The target is an HPF/RaiA family ribosome-associated protein from Xanthocytophaga, possibly a single domain of it.

Target sequence: MKIDIHMLNFEADDEFLNRIYNRIKSLNNYSELFTNAEVFLKKEQNSEEFNLEIRLHGRATDISANTQLGSFDDALESTYEKILNELKKRNK

Starting nanobody, numbered sequentially along the chain: DVQLQASGGGSVQAGGSLRLSCVASQNIDSFNIMGWYRQVPGSQRERVALIWDESTLYAGSVEGRFTISRDNAKNSIYLQMNNLKPEDSAVYYCRALNDGSYWGQGTQVTVSS

Here is the predicted structure of the unmutated complex.
Amino acid sequence: MKIDIHMLNFEADDEFLNRIYNRIKSLNNYSELFTNAEVFLKKEQNSEEFNLEIRLHGRATDISANTQLGSFDDALESTYEKILNELKKRNK
Amino acid sequence: DVQLQASGGGSVQAGGSLRLSCVASQNIDSFNIMGWYRQVPGSQRERVALIWDESTLYAGSVEGRFTISRDNAKNSIYLQMNNLKPEDSAVYYCRALNDGSYWGQGTQVTVSS
Repeated sequence: MKIDIHMLNFEADDEFLNRIYNRIKSLNNYSELFTNAEVFLKKEQNSEEFNLEIRLHGRATDISANTQLGSFDDALESTYEKILNELKKRNK
Repeated sequence: DVQLQASGGGSVQAGGSLRLSCVASQNIDSFNIMGWYRQVPGSQRERVALIWDESTLYAGSVEGRFTISRDNAKNSIYLQMNNLKPEDSAVYYCRALNDGSYWGQGTQVTVSS
């Protein structure tokens, strides 16, 4: 699966990029439906908030979620949980 | 026991080229991200280039001059360094990340003005 990570007004460190990669692989292992993923990281210039969006693209499943929170770590975990919960609903 | 072996460093004149190699002891498909870092004595290591899947990321100071690439069949990544400048002189390290974090031994690059 191809993973494209896009950063706006922010440059993530390698360990955070690696955590993103691990979370995306975990979602793909759960369903094995996806061909590519896009992750968008944006640091808001007018606040101390960070937006993280995950888009998963597959033949039968397109899923996305985003979260804006006070840290990228929290935004990643929240966005991951949103997508995981949606996958669980669709794979019943 | 992940082992990374970096090589290809040396001395060149400004404007010259070098190609660094990093060979992993295991299949590099098992890593999420691999990359090159460099360190000048008295400074912290700085990121030079990363590669994951078909994506790359470069430090601004090397973009357009350096190219990271990967060869899964040889369990290797490379750094092609063109138009070298004295400020590129450093010890270069390769790194691999998955559930763990692994560093290779450094290889010295020295660029003479």

All structures and binding effects described here are computed, not measured.

## Positions 29 and 101

What does D29S+S101D do to the starting nanobody? Computed binding stays about level. Neither position, in CDR1 and CDR3 respectively, holds a steady target contact before or after, which may explain the indifference. The starting design remains the reference, the best design so far.

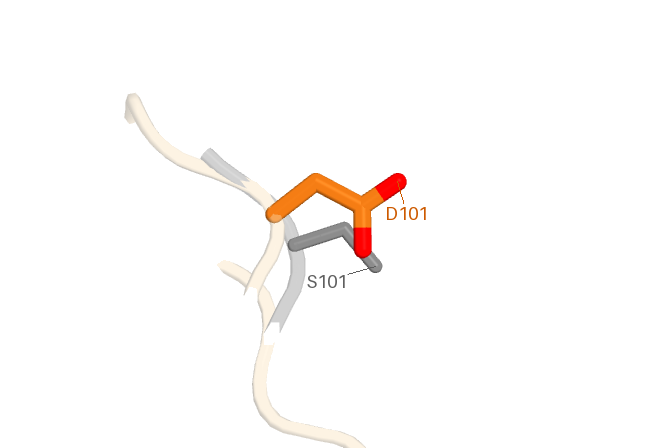
S101D has no target residue near enough to draw; close-ups show old side chains in gray, new ones in orange and target residues in blue. In every panel, a dashed line is a polar contact in that particular model; the description keeps to bonds found in a majority of the models.

## Histidine and tyrosine

How does N32H+L57Y fare? Computed binding goes down. In the reference, N32 in CDR1 hydrogen-bonds to the target's helical N18 and N22 and rests against its Y21, while L57 in CDR2 grazes target M7 and E11. The candidate has no reliable predicted placement, so its contacts are unknown.

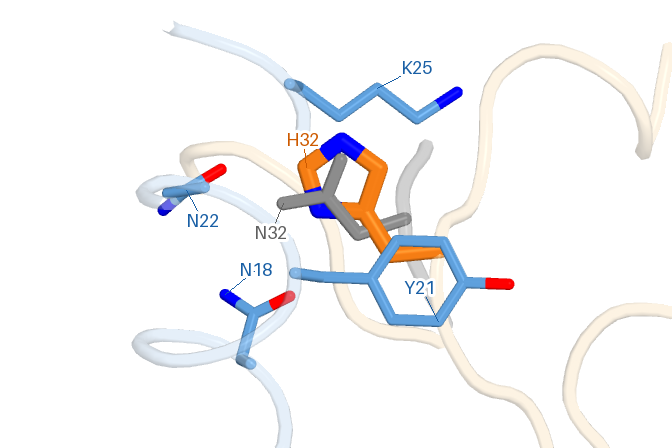
N32H beside target N18, Y21, N22 and K25.

## CDR1 with CDR3

What about N32Y+L97I+N98Y? This lowers computed binding. Besides N32, it replaces CDR3's L97, which lies against target D14 and N18, and N98, whose backbone bonds to N18. Every substitution thus affects a partner of N18, but with the docking uncertain, none can be singled out.

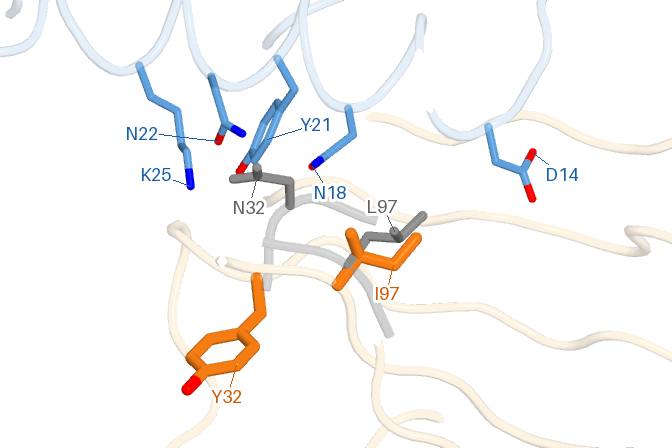
N32Y and L97I with target D14, N18, Y21, N22 and K25.

## A substitution in each loop

Where does N32I+E54W+L97K lead? Computed binding goes down, and the complex is unresolved. Isoleucine cannot make N32's side-chain hydrogen bonds, and lysine puts a charge where leucine packed; either could matter. So could the bulky tryptophan, although E54 in CDR2 only brushes target K2.

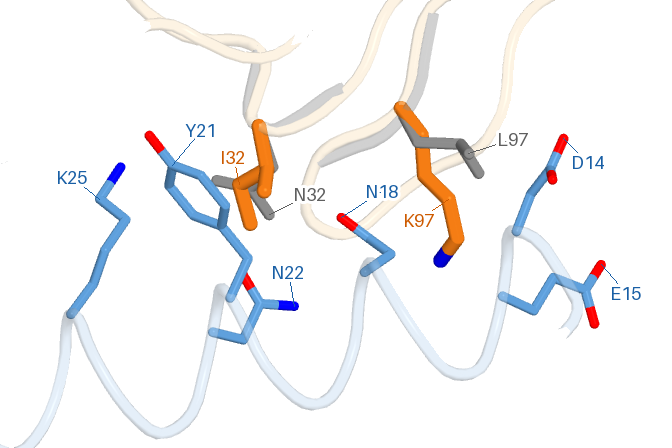
N32I and L97K, overlaid on the earlier pose, with target D14, E15, N18, Y21, N22 and K25.

## Valine and tryptophan

What follows from N32V+R95W? Computed binding goes down sharply. R95 in CDR3 forms salt bridges with D14 and E15 on the target helix. Removing its charge along with N32's amide may cost too much polar contact, though there is no dependable model to check.

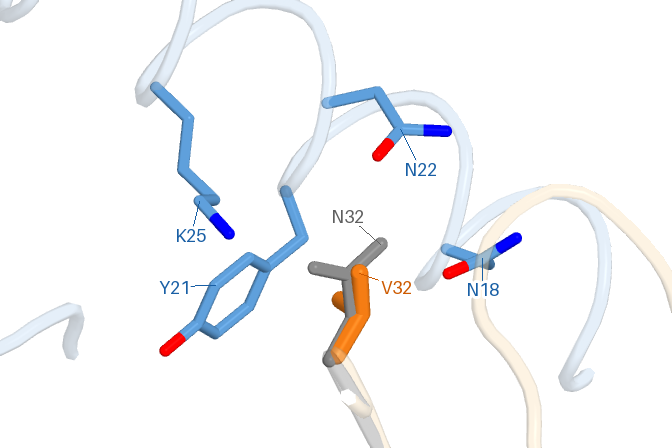
N32V, overlaid on the earlier pose, with target N18, Y21, N22 and K25.

## Positions 32, 50 and 97

How does N32E+L50M+L97Y compare? Computed binding goes down. Both leucines, L50 in CDR2 and L97 in CDR3, pack against target D14 in the reference. Their replacements reshape that surface while position 32 gains length and charge, and no convincing arrangement emerges.

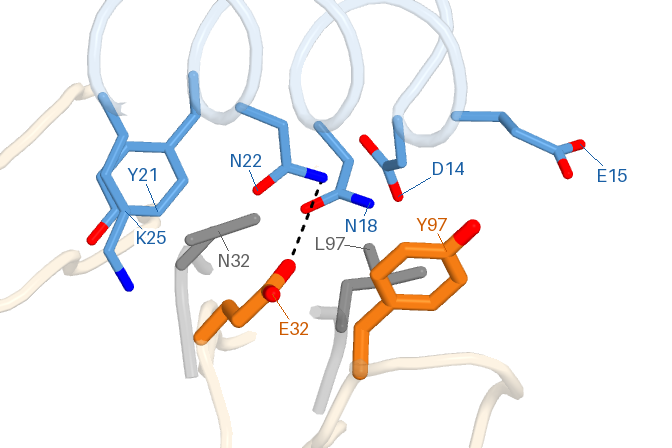
N32E and L97Y with target D14, E15, N18, Y21, N22 and K25.

## Tyrosine and serine

What happens with N32Y+D99S? Computed binding drops, leaving the nanobody's placement unclear. D99 in CDR3 hardly reaches target N22, so suspicion falls on exchanging the compact, well-connected N32 for a large ring, although that substitution is not tested alone.

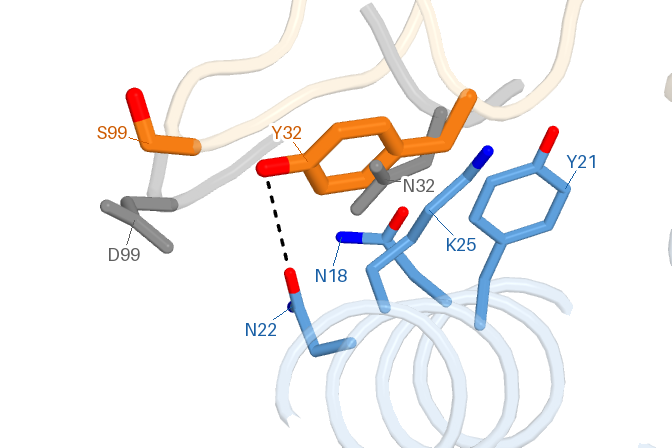
N32Y beside target N18, Y21, N22 and K25.

## CDR2 with position 97

What is the effect of E54H+S55G+L97M? Computed binding is essentially unchanged. H54 settles against target K2 and D4, but glycine gives up S55's hydrogen bond to D4, and the binder's D53 loses its bond to the target's I3 backbone. Gains and losses may cancel. M97 keeps leucine's contacts with target D14 and N18, so the reference stands.

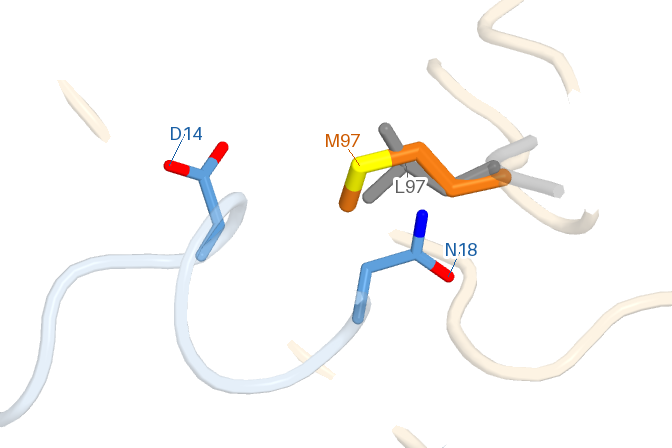
L97M with target D14 and N18.

## Tyrosine at 95

Does R95Y alone change anything? Computed binding holds steady. The salt bridges to target D14 and E15 disappear, but tyrosine hydrogen-bonds to D14 and packs against it, while the binder's E54 moves against target K2. A positive charge at 95 appears dispensable here when other contacts replace it. The reference keeps arginine.

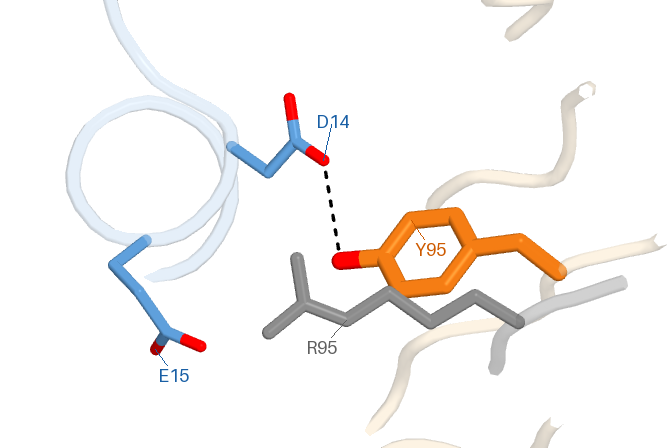
R95Y with target D14 and E15.

## Glutamate and tyrosine

How does N32E+L50Y turn out? Computed binding goes down. Glutamate cannot donate hydrogen bonds as N32 can, and tyrosine may crowd the spot where L50 meets target D14. Both explanations are tentative, since the prediction finds no secure fit.

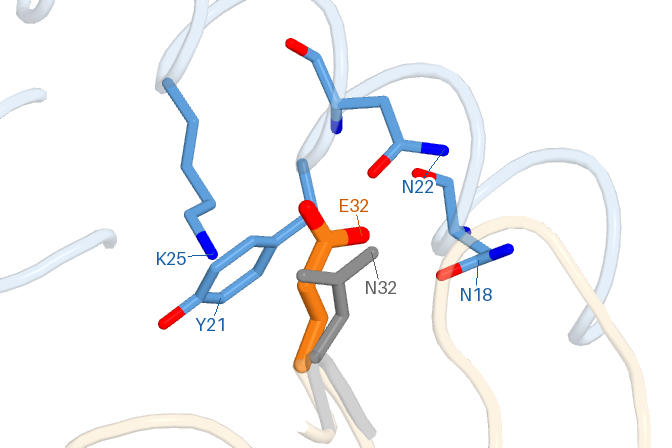
N32E, overlaid on the earlier pose, with target N18, Y21, N22 and K25.

## A pair of phenylalanines

What does I33F+W52F bring? Computed binding goes up. In CDR1, I33 touched target L17 and N18; F33 extends that coverage to D14 and Y21. In CDR2, the smaller F52 keeps target Y21 but lets go of I5. The binder's L50 also leaves D14, and D53 loses its hydrogen bonds to target I3 and Y21.

Broader packing along the helix plausibly outweighs these losses, though the substitutions cannot be credited separately. This candidate becomes the reference.

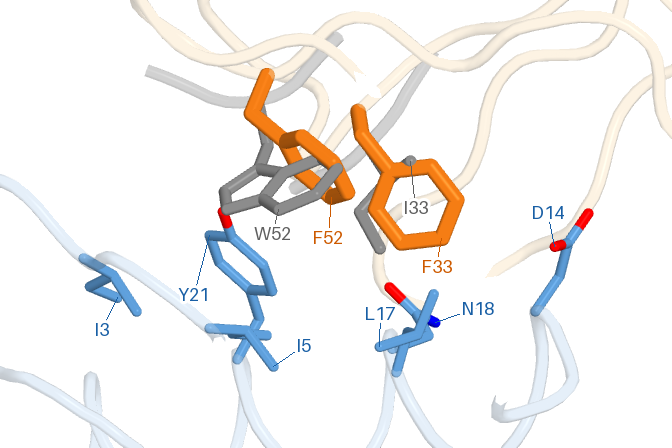
I33F and W52F with target I3, I5, D14, L17, N18 and Y21.

## Positions 32, 95 and 99

How does N32H+R95L+D99N do on this background? Computed binding falls steeply. The reference's N32 now hydrogen-bonds to target K25 as well as N18 and N22, while D99 remains peripheral. Leucine at 95 offers the target's D14 and E15 neither charge nor hydrogen bonds, a possible cause that the uncertain model cannot confirm.

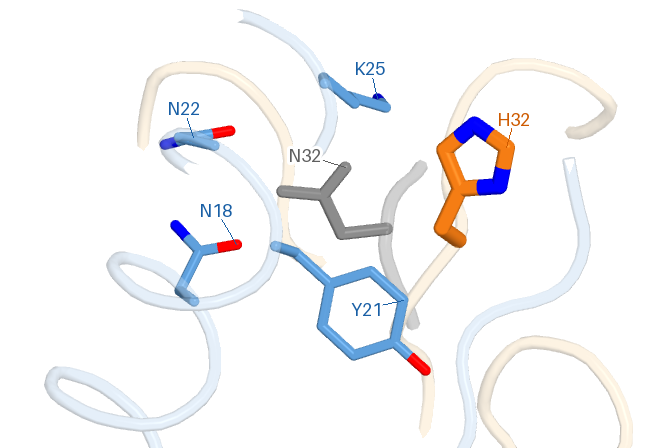
N32H, overlaid on the earlier pose, with target N18, Y21, N22 and K25.

## Serine at 54

What comes of E54S by itself? Computed binding goes up. Glutamate only skimmed target K2, whereas serine hydrogen-bonds to target D4. A small, neutral hydroxyl probably suits that acidic neighbor better than another carboxylate. The reference now includes S54.

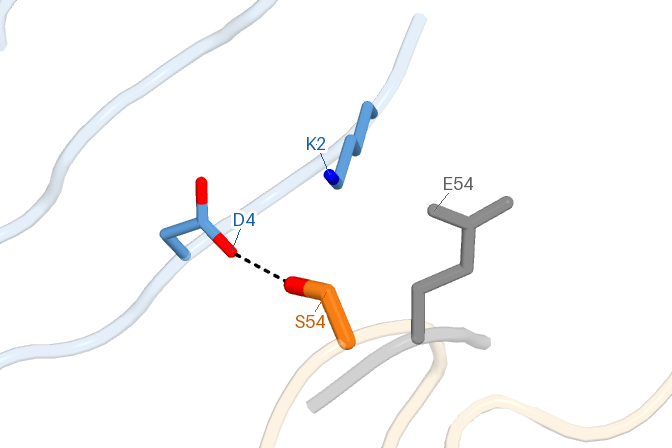
E54S with target K2 and D4.

## Positions 30, 33 and 54

What if the reference takes S30I+F33I+S54E? Computed binding goes down. Position 30 in CDR1 grazes target K25 either way. I33 gives up target D14 and Y21, and E54 trades the hydrogen bond to target D4 for a salt bridge with K2.

The binder's F52 gains target L17, but its framework Y37 stops packing on D14 and its D53 sits near the like-charged D4. The result is consistent with undoing earlier gains, despite the new salt bridge.

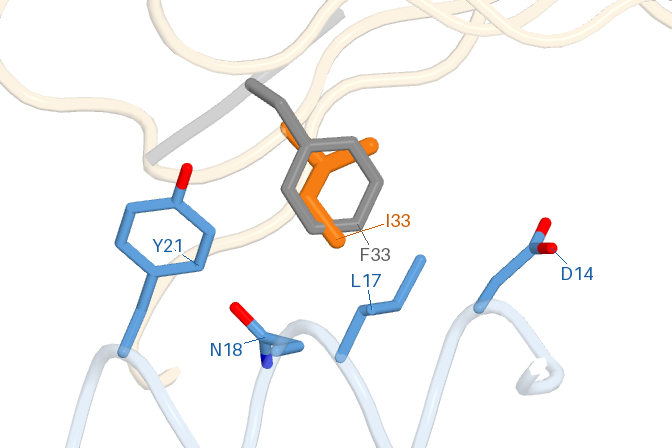
F33I with target D14, L17, N18 and Y21.

## Moving charges

What is the result of N32D+D53Q+R95K? Computed binding goes up. The nanobody shifts, and D32 exchanges asparagine's hydrogen bonds and Y21 packing for a salt bridge with target K25. Q53 also rests against K25, where D53 had no steady partner. K95 keeps the salt bridge to target D14 but not E15.

The binder's L50 gains target Y21, and F52 gains N22 and K25, while the hydrogen bonds from S54 to target D4 and N98 to target N18 vanish. Charge pairing at both ends of the helical patch, with more packing between, may explain the improvement. All three substitutions enter the reference together.

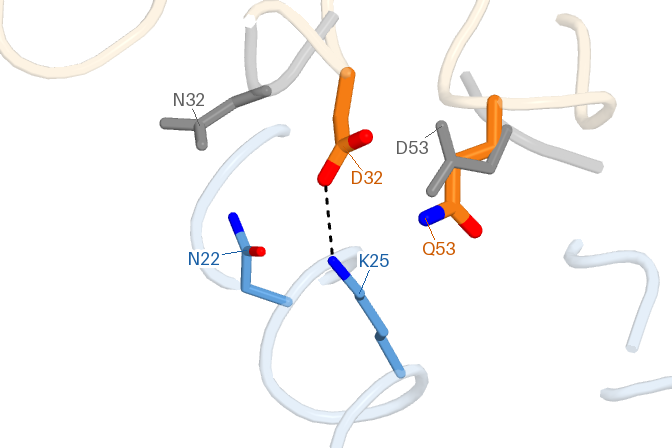
N32D and D53Q with target N22 and K25, the old binder overlaid on the new pose.

## Glycine, alanine and asparagine

Where does D32G+S54A+L97N leave things? Computed binding goes down a long way. Glycine forfeits the salt bridge to target K25, N97 barely reaches N18 where leucine covered D14 and N18, and A54 merely brushes target D4.

As the nanobody shifts, F33, L50 and F52 all stop packing against target Y21. New contacts from F52 to target I5 and from S55 to D4 apparently cannot compensate.

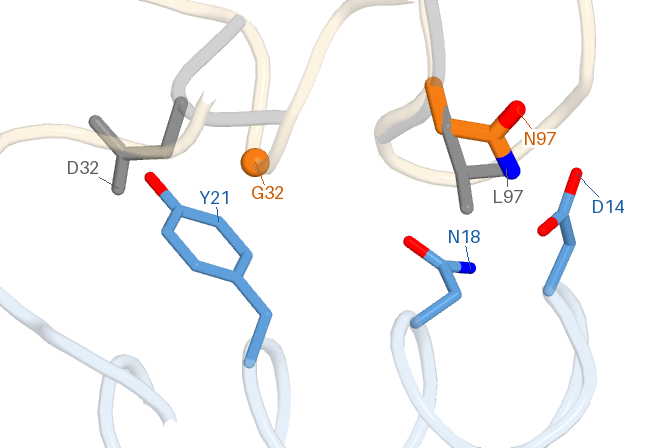
L97N and D32G with target D14, N18 and Y21, the old binder overlaid on the new pose.

## Proline at 32

And D32P alone? Computed binding drops heavily. Proline packs against target Y21 but cannot pair with K25. The nanobody moves, taking F33 and Y37 out of their packing with target D14 and L50 off Y21, although F52 reaches target I5 and S54 bonds to D4. Aspartate seems to anchor the reference's orientation, though proline's rigid backbone could also contribute.

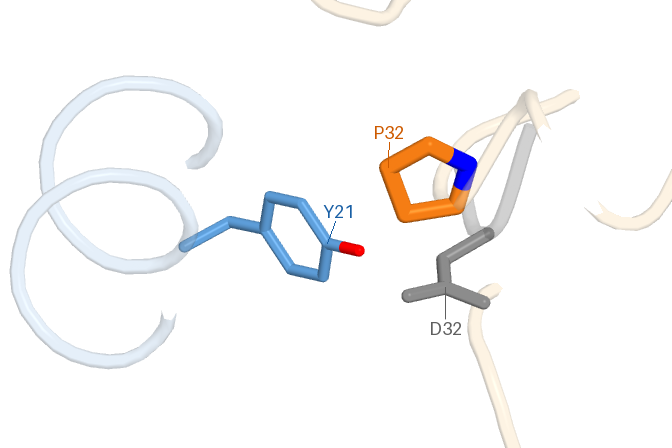
D32P with target Y21, the old binder overlaid on the new pose.

## Aspartate at 33

What does F33D do? Computed binding goes down substantially, and no trustworthy complex is predicted. The ring spanning target D14, L17, N18 and Y21 gives way to a short, charged side chain. Lost packing and repulsion from D14 are likely reasons.

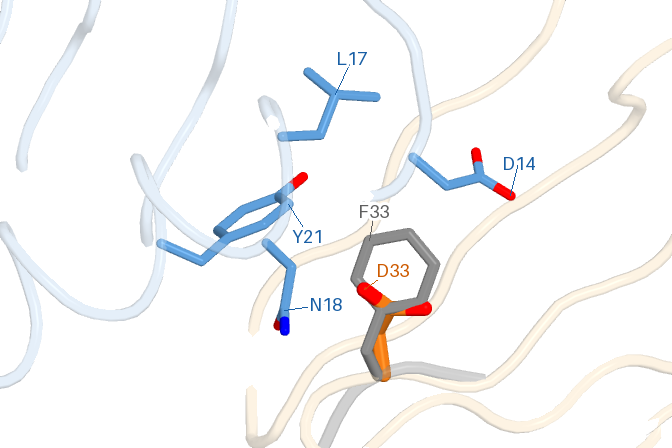
F33D, overlaid on the earlier pose, with target D14, L17, N18 and Y21.

## What this target wants

The best design carries N32D+I33F+W52F+D53Q+E54S+R95K. Its computed binding is far above the start's, and its interface is confidently predicted.

Final sequence: DVQLQASGGGSVQAGGSLRLSCVASQNIDSFDFMGWYRQVPGSQRERVALIFQSSTLYAGSVEGRFTISRDNAKNSIYLQMNNLKPEDSAVYYCKALNDGSYWGQGTQVTVSS

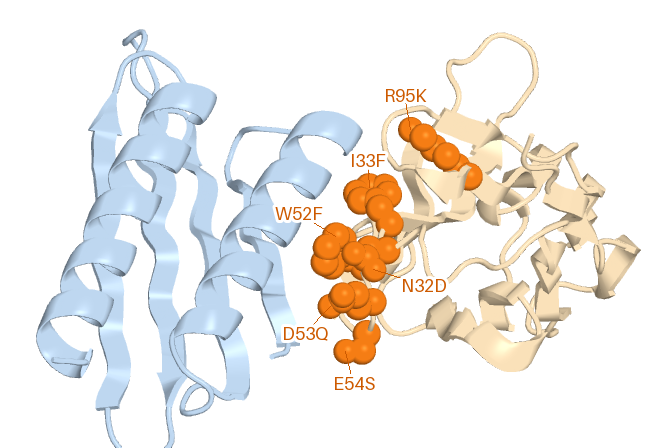
The final complex, with the target pale blue, the binder pale orange and side chains that differ from the start as orange spheres.

The predictions favor hydrophobic coverage of the target helix from D14 to K25. Phenylalanine at binder position 33 spans its middle, L50 and F52 join it around target Y21, and L97 covers D14 and N18. Toward the target's strands, binder L57 packs against M7 and S55 bonds to the I3 backbone. Serine is preferred to glutamate at 54, although its bond to target D4 does not persist.

Complementary charges flank this packing. Binder D32 pairs with target K25, with Q53 alongside. At the acidic end, binder K95 and framework R47 pair with D14, R47 also engages E11 and the A12 backbone, and Y37 hydrogen-bonds to D14. Position 95 appears to want a charge or hydrogen bond suited to D14.

The clearest substitutions to avoid are aspartate at 33 and proline at 32. Every other replacement tried at 32, aspartate aside, also accompanies lower computed binding, but always alongside other substitutions. That includes glutamate, so a negative charge there may not be enough without the right length and neighbors.